# A nanobody against a Campylobacterales beta-lactamase

The target is a beta-lactamase from Campylobacterales, possibly just one domain of it: MLSEAIAFYNQNEFAKALPIFQKLANEKNSEAQFYLGMMYENGEGVFCNIETAKSWYRKASRGRNPDADFRLQSIDQKTNCRC

The starting nanobody, numbered sequentially along its chain: QVQLVESGGGLVQAGGSLRLSCAVSGRIRSNYNHGWFRQAPGKEREFVATILEIDGSTLYADSVKGRFTISRDTAKNMVFLQMNSLKIEDTALYYCAVTHLFSYRYYDDVERVAYWGQGTQVTVSS

The two are predicted to dock like this:
Amino acid sequence: MLSEAIAFYNQNEFAKALPIFQKLANEKNSEAQFYLGMMYENGEGVFCNIETAKSWYRKASRGRNPDADFRLQSIDQKTNCRC
Amino acid sequence: QVQLVESGGGLVQAGGSLRLSCAVSGRIRSNYNHGWFRQAPGKEREFVATILEIDGSTLYADSVKGRFTISRDTAKNMVFLQMNSLKIEDTALYYCAVTHLFSYRYYDDVERVAYWGQGTQVTVSS
Repeated sequence: MLSEAIAFYNQNEFAKALPIFQKLANEKNSEAQFYLGMMYENGEGVFCNIETAKSWYRKASRGRNPDADFRLQSIDQKTNCRC
Repeated sequence: QVQLVESGGGLVQAGGSLRLSCAVSGRIRSNYNHGWFRQAPGKEREFVATILEIDGSTLYADSVKGRFTISRDTAKNMVFLQMNSLKIEDTALYYCAVTHLFSYRYYDDVERVAYWGQGTQVTVSS
């Protein structure tokens, strides 16, 4: 359930949010794909991986997610995590 | 930890004006949509205004269009709500709000708000 995962994410309960976002993202939910992108970009519940983050943002962008479109424009120059 | 601190609320007569301020302290990793919601007694929290990070545009609830103006000072990390032509029905606790989103999707959805302020009371009297 997307709303539940967003609530967990906003409470920094990343371990609870991650499996829900992953399931929904695999089902092509573009908002869940956007949140996964943020989790990989920032190392939230996962080991930080910028290329994995960009991959999820691109999938969300194919699903017409404007937040992912916007984030991709600024993240393209980023090659390493800054944790 | 992020804190949002509202100020500028108070008692004002109908037809009057107030200006609310919201300051952000703590670590926010990127700029996000930043706006205002309000809650009148016995009612659910409702959207008032926001500035979209994606293009800097401003969006307003229909009930406040033409009377309220949202603005920001990005250097100071502050957002303001100028409230003109206040009505009794504008009486509410006003909350500063930040999402993890940048665009026009879900800008008015309380469930997408990541951080809330404690609220500042606006009371409009006849």

Nothing here is measured in a lab: every structure and every effect comes from a computer prediction.

## The middle of CDR3

The first candidate carries F102K, and the predicted effect is strongly negative. In the starting design, Phe102 of the nanobody's CDR3 loop nestles against the target's helical residues Phe34, Asp67, Phe70 and Arg71, and its backbone hydrogen-bonds to Asp67. With lysine, the complex cannot be modelled reliably. A flexible, charged chain is probably a poor partner for two aromatic rings and an arginine.

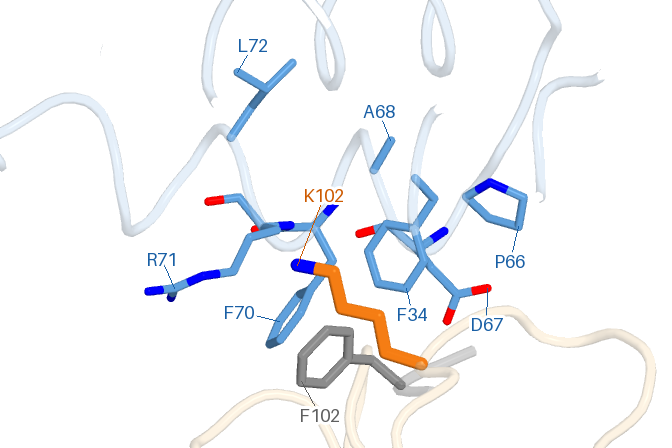
F102K overlaid on the earlier pose near Phe34, Asp67, Phe70 and Arg71, with the old side chain gray, the new one orange and target residues blue. These views use one predicted model apiece and draw its polar contacts as dashes; the text counts only contacts that most of the models share.

F102N is also expected to be a far weaker binder, with no dependable binding pose. Asparagine carries no charge, but it is small and polar, and likely leaves much of the ring's space unfilled.

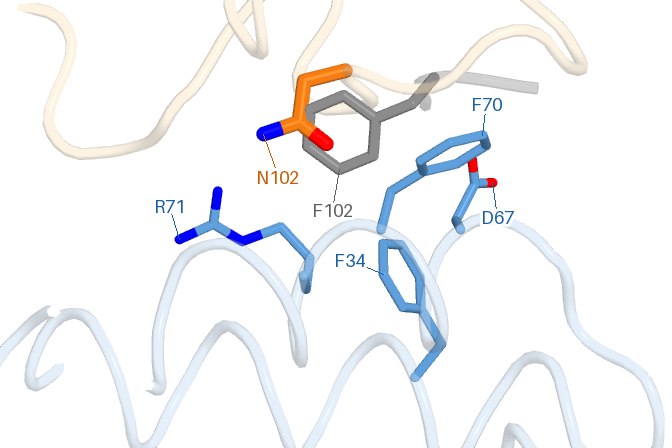
F102N beside the target's Phe34, Asp67, Phe70 and Arg71.

With Y106R, predicted binding is sharply reduced. The nanobody's Tyr106 rests against the target's Glu31, so an arginine might offer a salt bridge, yet no convincing complex emerges. The tyrosine's shape may matter more here than an opposite charge.

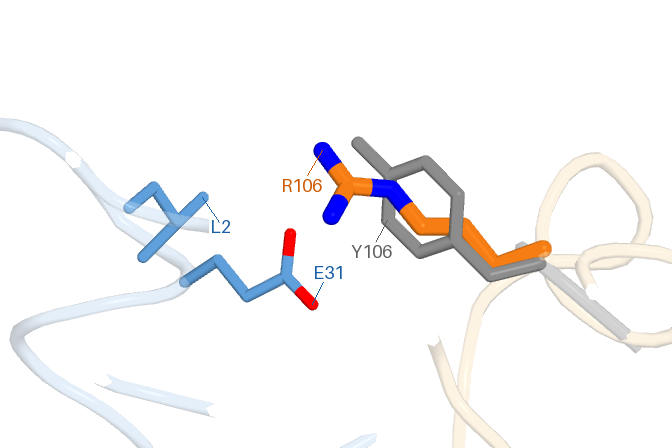
Y106R overlaid on the earlier pose near the target's Leu2 and Glu31.

S103D is expected to reduce affinity greatly. The nanobody's Ser103 touches the target's Pro66 and hydrogen-bonds to Asp67 through both backbone and side chain. Aspartate would replace a hydroxyl donor with a negative charge beside another one, which may be why the pose becomes uncertain.

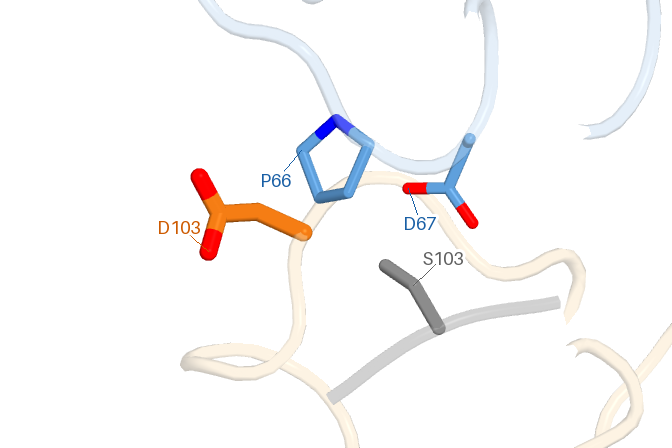
S103D overlaid on the earlier pose beside the target's Pro66 and Asp67.

For F102L, the predicted effect is again strongly negative, and the nanobody has no reliable placement. Leucine keeps the hydrophobic character but lacks the flat ring, suggesting that greasiness alone does not satisfy the target's Phe34 and Phe70.

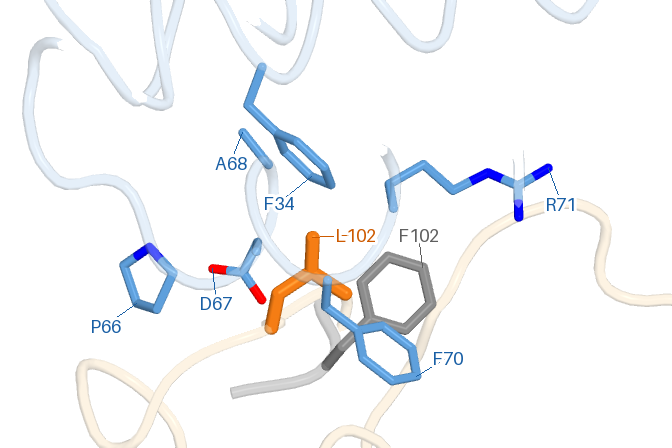
F102L overlaid on the earlier pose among the target's Phe34, Asp67, Phe70 and Arg71.

S103R gives what is expected to be a much weaker binder. Although arginine complements the charge of the target's Asp67, no trustworthy pose results. Together with the aspartate candidate, this suggests that the position needs serine's small size and close hydrogen bonding.

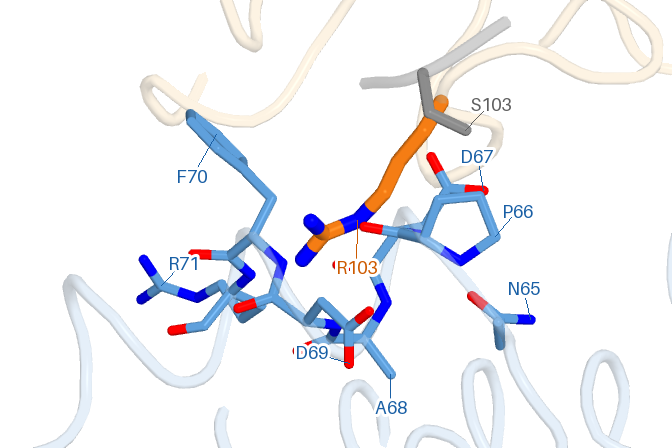
S103R overlaid on the earlier pose near the target's Asn65, Pro66 and Asp67.

## Along the length of CDR3

R105L leaves predicted binding essentially unchanged. The nanobody's Arg105 lies against the target's Pro66 and hydrogen-bonds to the backbone of Arg64, in a loop. Leucine keeps only the proline contact. Elsewhere, the nanobody's Val113 gains a backbone hydrogen bond to the target's Asn10, while Phe102 loses touch with the target's Arg71. These shifts may offset one another, and the starting sequence remains the working design.

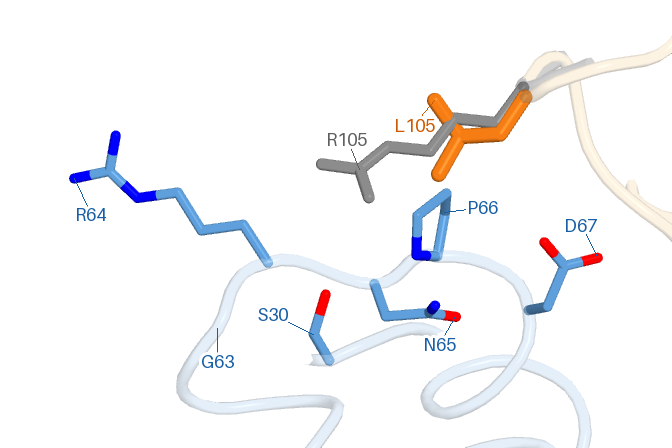
R105L beside the target's Arg64, Asn65 and Pro66.

R112V is expected to reduce affinity severely. The nanobody's Arg112 does two jobs, leaning on the target's Ile6 and forming a salt bridge with Glu31. Valine has neither the reach nor the charge, which plausibly explains the lack of a settled pose.

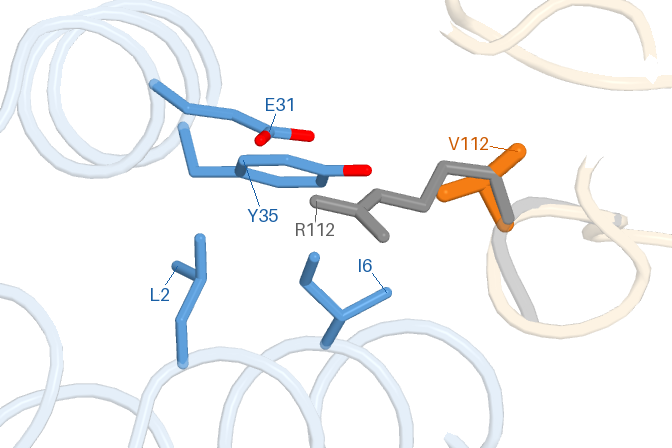
R112V overlaid on the earlier pose near the target's Ile6 and Glu31.

With F102Y, predicted binding is greatly reduced and the docking is uncertain. Tyrosine preserves the ring and adds only a hydroxyl. The site between the target's Phe34 and Phe70 seems to fit phenylalanine closely, with little tolerance for extra bulk or polarity.

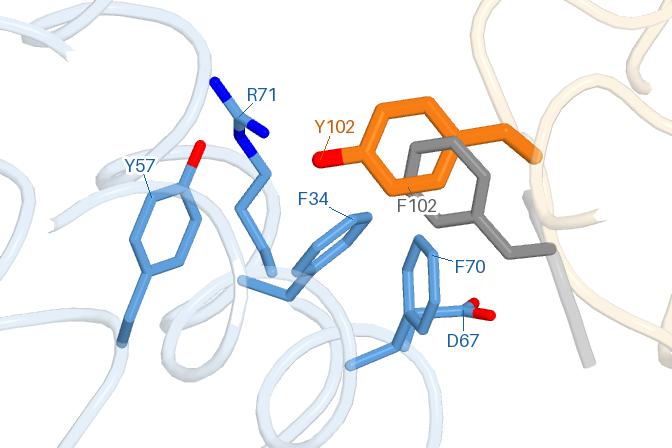
F102Y among the target's Phe34, Tyr57, Phe70 and Arg71.

The predicted effect of L101K is strongly negative. The nanobody's Leu101 sits against the target's Phe34 and Asp67. Lysine could in principle pair with the aspartate, but no credible complex forms, so covering the phenylalanine with a nonpolar group is probably the more valuable role.

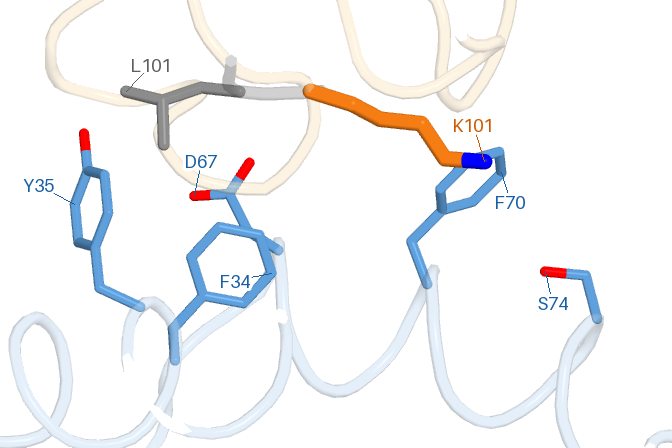
L101K overlaid on the earlier pose near the target's Phe34, Asp67 and Phe70.

A114V is expected to be a far weaker binder, without a reliable pose. The nanobody's Ala114 only grazes the target's Asn10, and so light a contact does not explain the result. A branched side chain may crowd this spot or disturb the base of CDR3.

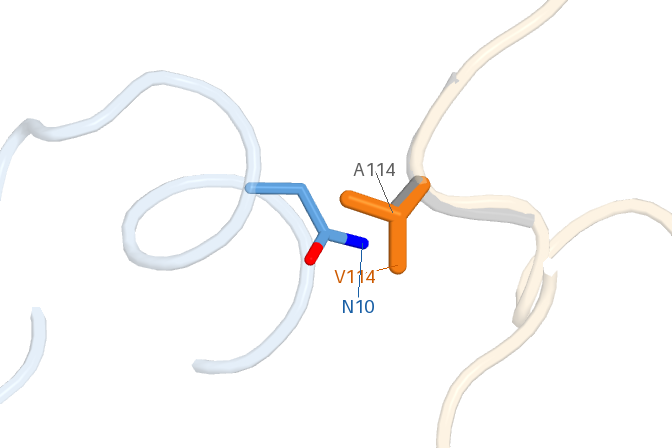
A114V overlaid on the earlier pose beside the target's Asn10.

H100Y is expected to reduce affinity substantially. The nanobody's His100 contacts the target's Tyr9 and Met38 and hydrogen-bonds to Asn10. With tyrosine, the pose shifts and only the Met38 contact remains. The larger ring apparently cannot reproduce histidine's combination of fit and hydrogen bonding.

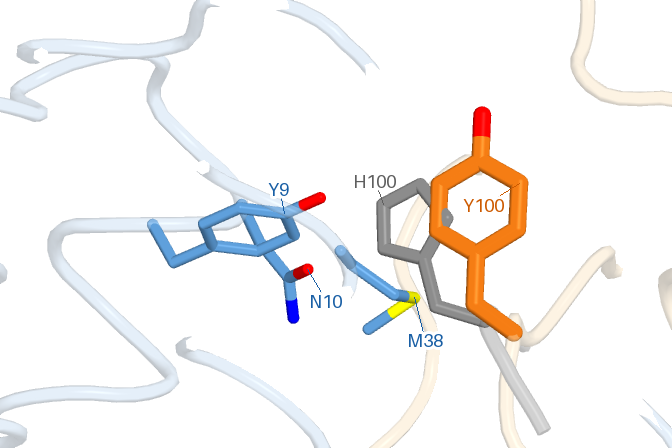
H100Y near the target's Tyr9, Asn10 and Met38.

## CDR3 around the target's Pro66

For Y104R, predicted binding is sharply reduced. The nanobody's Tyr104 touches only the target's Pro66, and with arginine the complex is too uncertain to interpret. That single contact says little about why. A long, positive side chain next to the nanobody's own Arg105 may unsettle the loop.

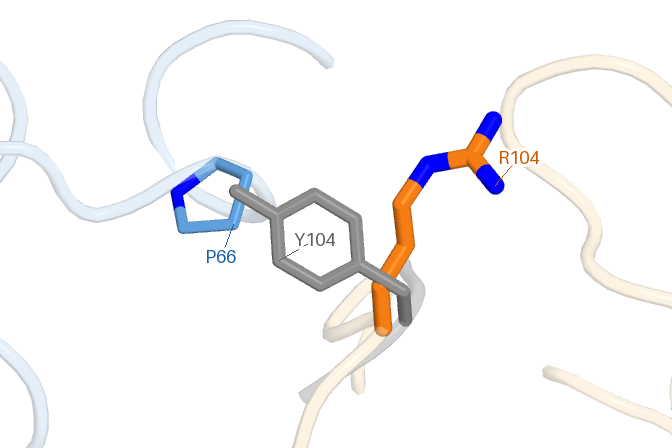
Y104R overlaid on the earlier pose beside the target's Pro66.

R105G has a strongly negative predicted effect and leaves no dependable pose. Glycine removes the side chain that meets the target's Pro66 and makes the backbone more flexible. Since leucine is tolerated, either is a likelier cause than the lost charge.

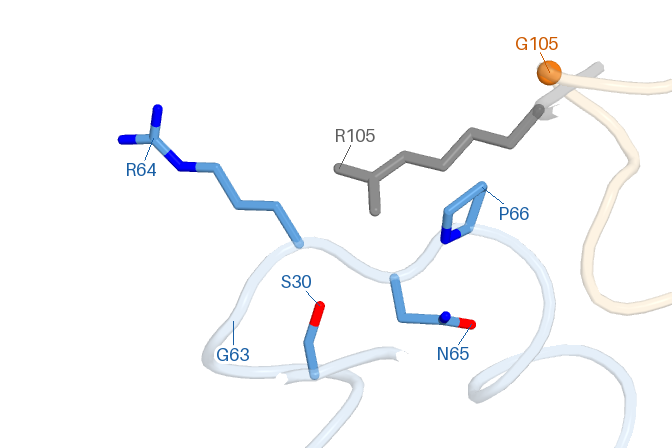
R105G near the target's Arg64, Asn65 and Pro66.

Y104N is expected to enhance affinity, and this candidate becomes the working design. Asparagine gives up the tyrosine's contact with the target's Pro66 and makes no consistent target contact of its own, while the nanobody's Ala114 now settles against the target's Asn10. The benefit looks indirect: a small polar residue may let CDR3 seat better than either tyrosine or arginine does.

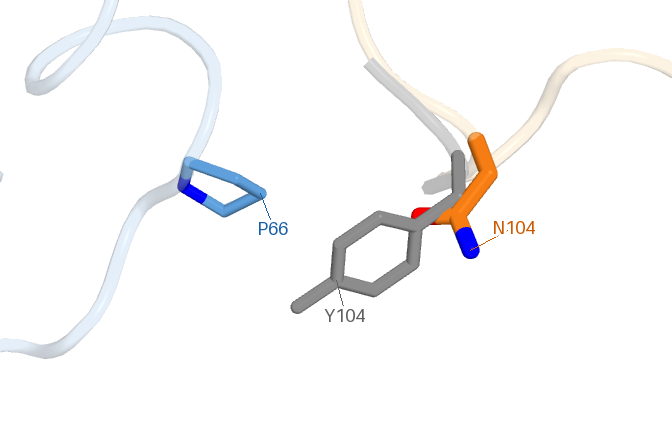
Y104N beside the target's Pro66.

## CDR2 and the neighbouring CDR3 contacts

Adding E53V has a positive predicted effect, so the working design now carries both changes. In CDR2, the nanobody's Glu53 lies against the target's Phe70. Valine keeps that contact, and a nonpolar group probably suits the aromatic ring better than a carboxylate does.

CDR3 adjusts too, so the gain may not be purely local. Tyr106 acquires a hydrogen bond to the target's Glu31, while His100 stops touching the target's Met38 and Phe102 no longer packs against the target's Asp67.

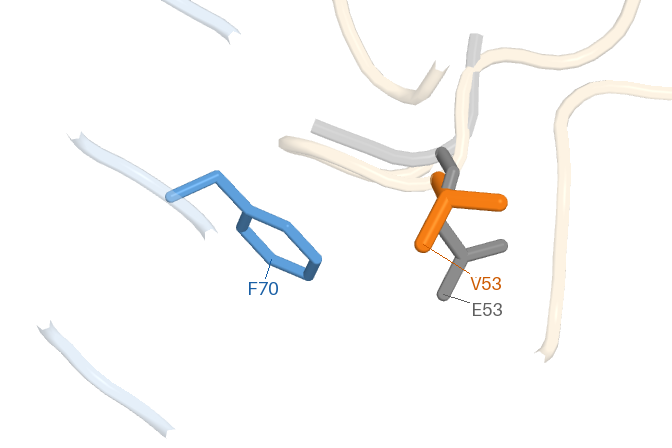
E53V beside the target's Phe70.

On this background, R105V is expected to be a weaker binder and is not kept. By now the nanobody's Arg105 only rests on the target's Pro66, as does valine. The candidate even restores the packing of His100 and Phe102 against the target's Met38 and Asp67, respectively, so the contacts do not explain the decline. Valine branches close to the backbone and may suit the loop less well than the longer arginine or leucine.

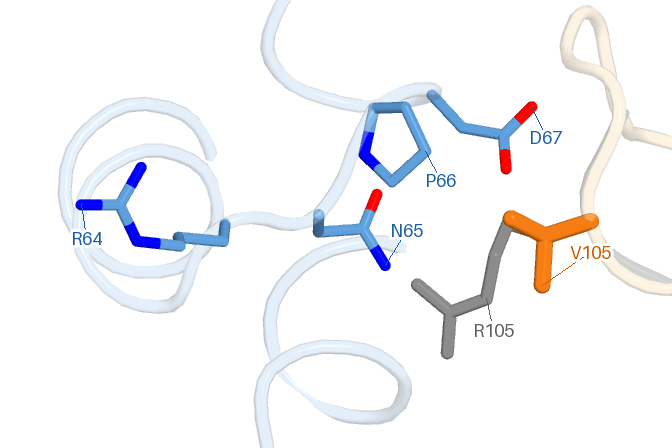
R105V near the target's Arg64, Pro66 and Asp67.

With Y106V, predicted binding is greatly reduced. In the working design, Tyr106 both lies against the target's Glu31 and hydrogen-bonds to it. Valine offers neither a ring nor a hydroxyl, and no reliable pose is found. As with arginine at this position, losing tyrosine's particular shape is a likely cause.

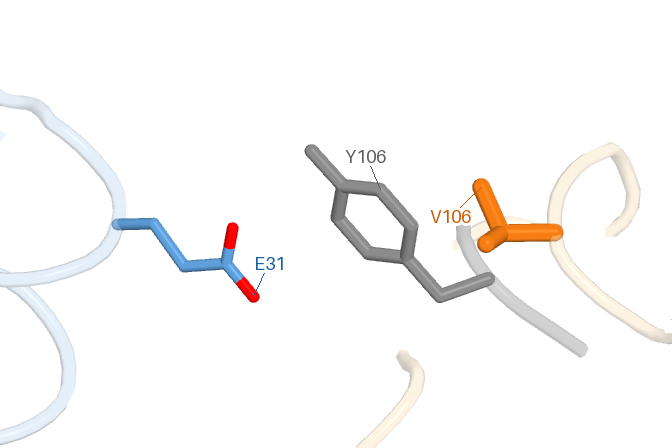
Y106V overlaid on the earlier pose beside the target's Glu31.

L101R is expected to reduce affinity sharply. Where the nanobody's Leu101 meets the target's Phe34 and Asp67, arginine holds no lasting contact. In CDR1, Arg29 also loses a hydrogen bond to the backbone of the target's Asn42. As with lysine, a long charged chain seems unable to replace leucine's compact nonpolar surface.

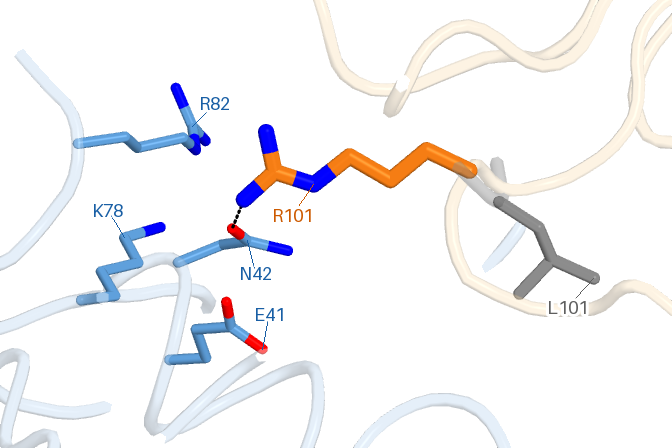
L101R with the old nanobody overlaid on the new pose, near the target's Glu41, Asn42, Lys78 and Arg82.

## The whole interface

The best design overall combines Y104N and E53V. It is expected to be a much stronger binder than the starting nanobody, and its interface is modelled with confidence.

Its sequence is: QVQLVESGGGLVQAGGSLRLSCAVSGRIRSNYNHGWFRQAPGKEREFVATILVIDGSTLYADSVKGRFTISRDTAKNMVFLQMNSLKIEDTALYYCAVTHLFSNRYYDDVERVAYWGQGTQVTVSS

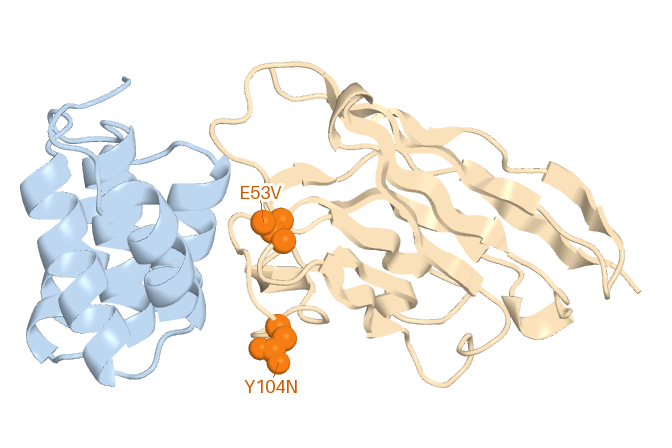
The final complex, with the target pale blue, the nanobody pale orange and the side chains changed by E53V and Y104N as orange spheres.

The predictions favor a nonpolar core over the target's Phe34 and Phe70, built from leucine at nanobody position 101, phenylalanine at 102 and valine at 53. Position 102 is especially selective, with even leucine and tyrosine faring poorly. Ile54 of the nanobody also covers the target's Pro66 and Phe70, though no candidate changes it.

Around that core, they favor precise polar partners on the nanobody: His100 for the target's Asn10, Ser103 for Asp67, and Tyr106 and Arg112 for Glu31. The nanobody's Arg29, also untested, forms a modelled salt bridge with the target's Glu44. Position 105 does best with arginine or, in the starting background, leucine against the target's Pro66. Position 104 prefers a small polar asparagine that need not touch the target, and 114 prefers alanine to valine.

The predictions argue against adding charge at nanobody positions 101 to 104 or 106, even where an acidic target residue lies close by. They also disfavor enlarging His100, Ser103 or Ala114, and trimming positions 105, 106 or 112 to a short side chain.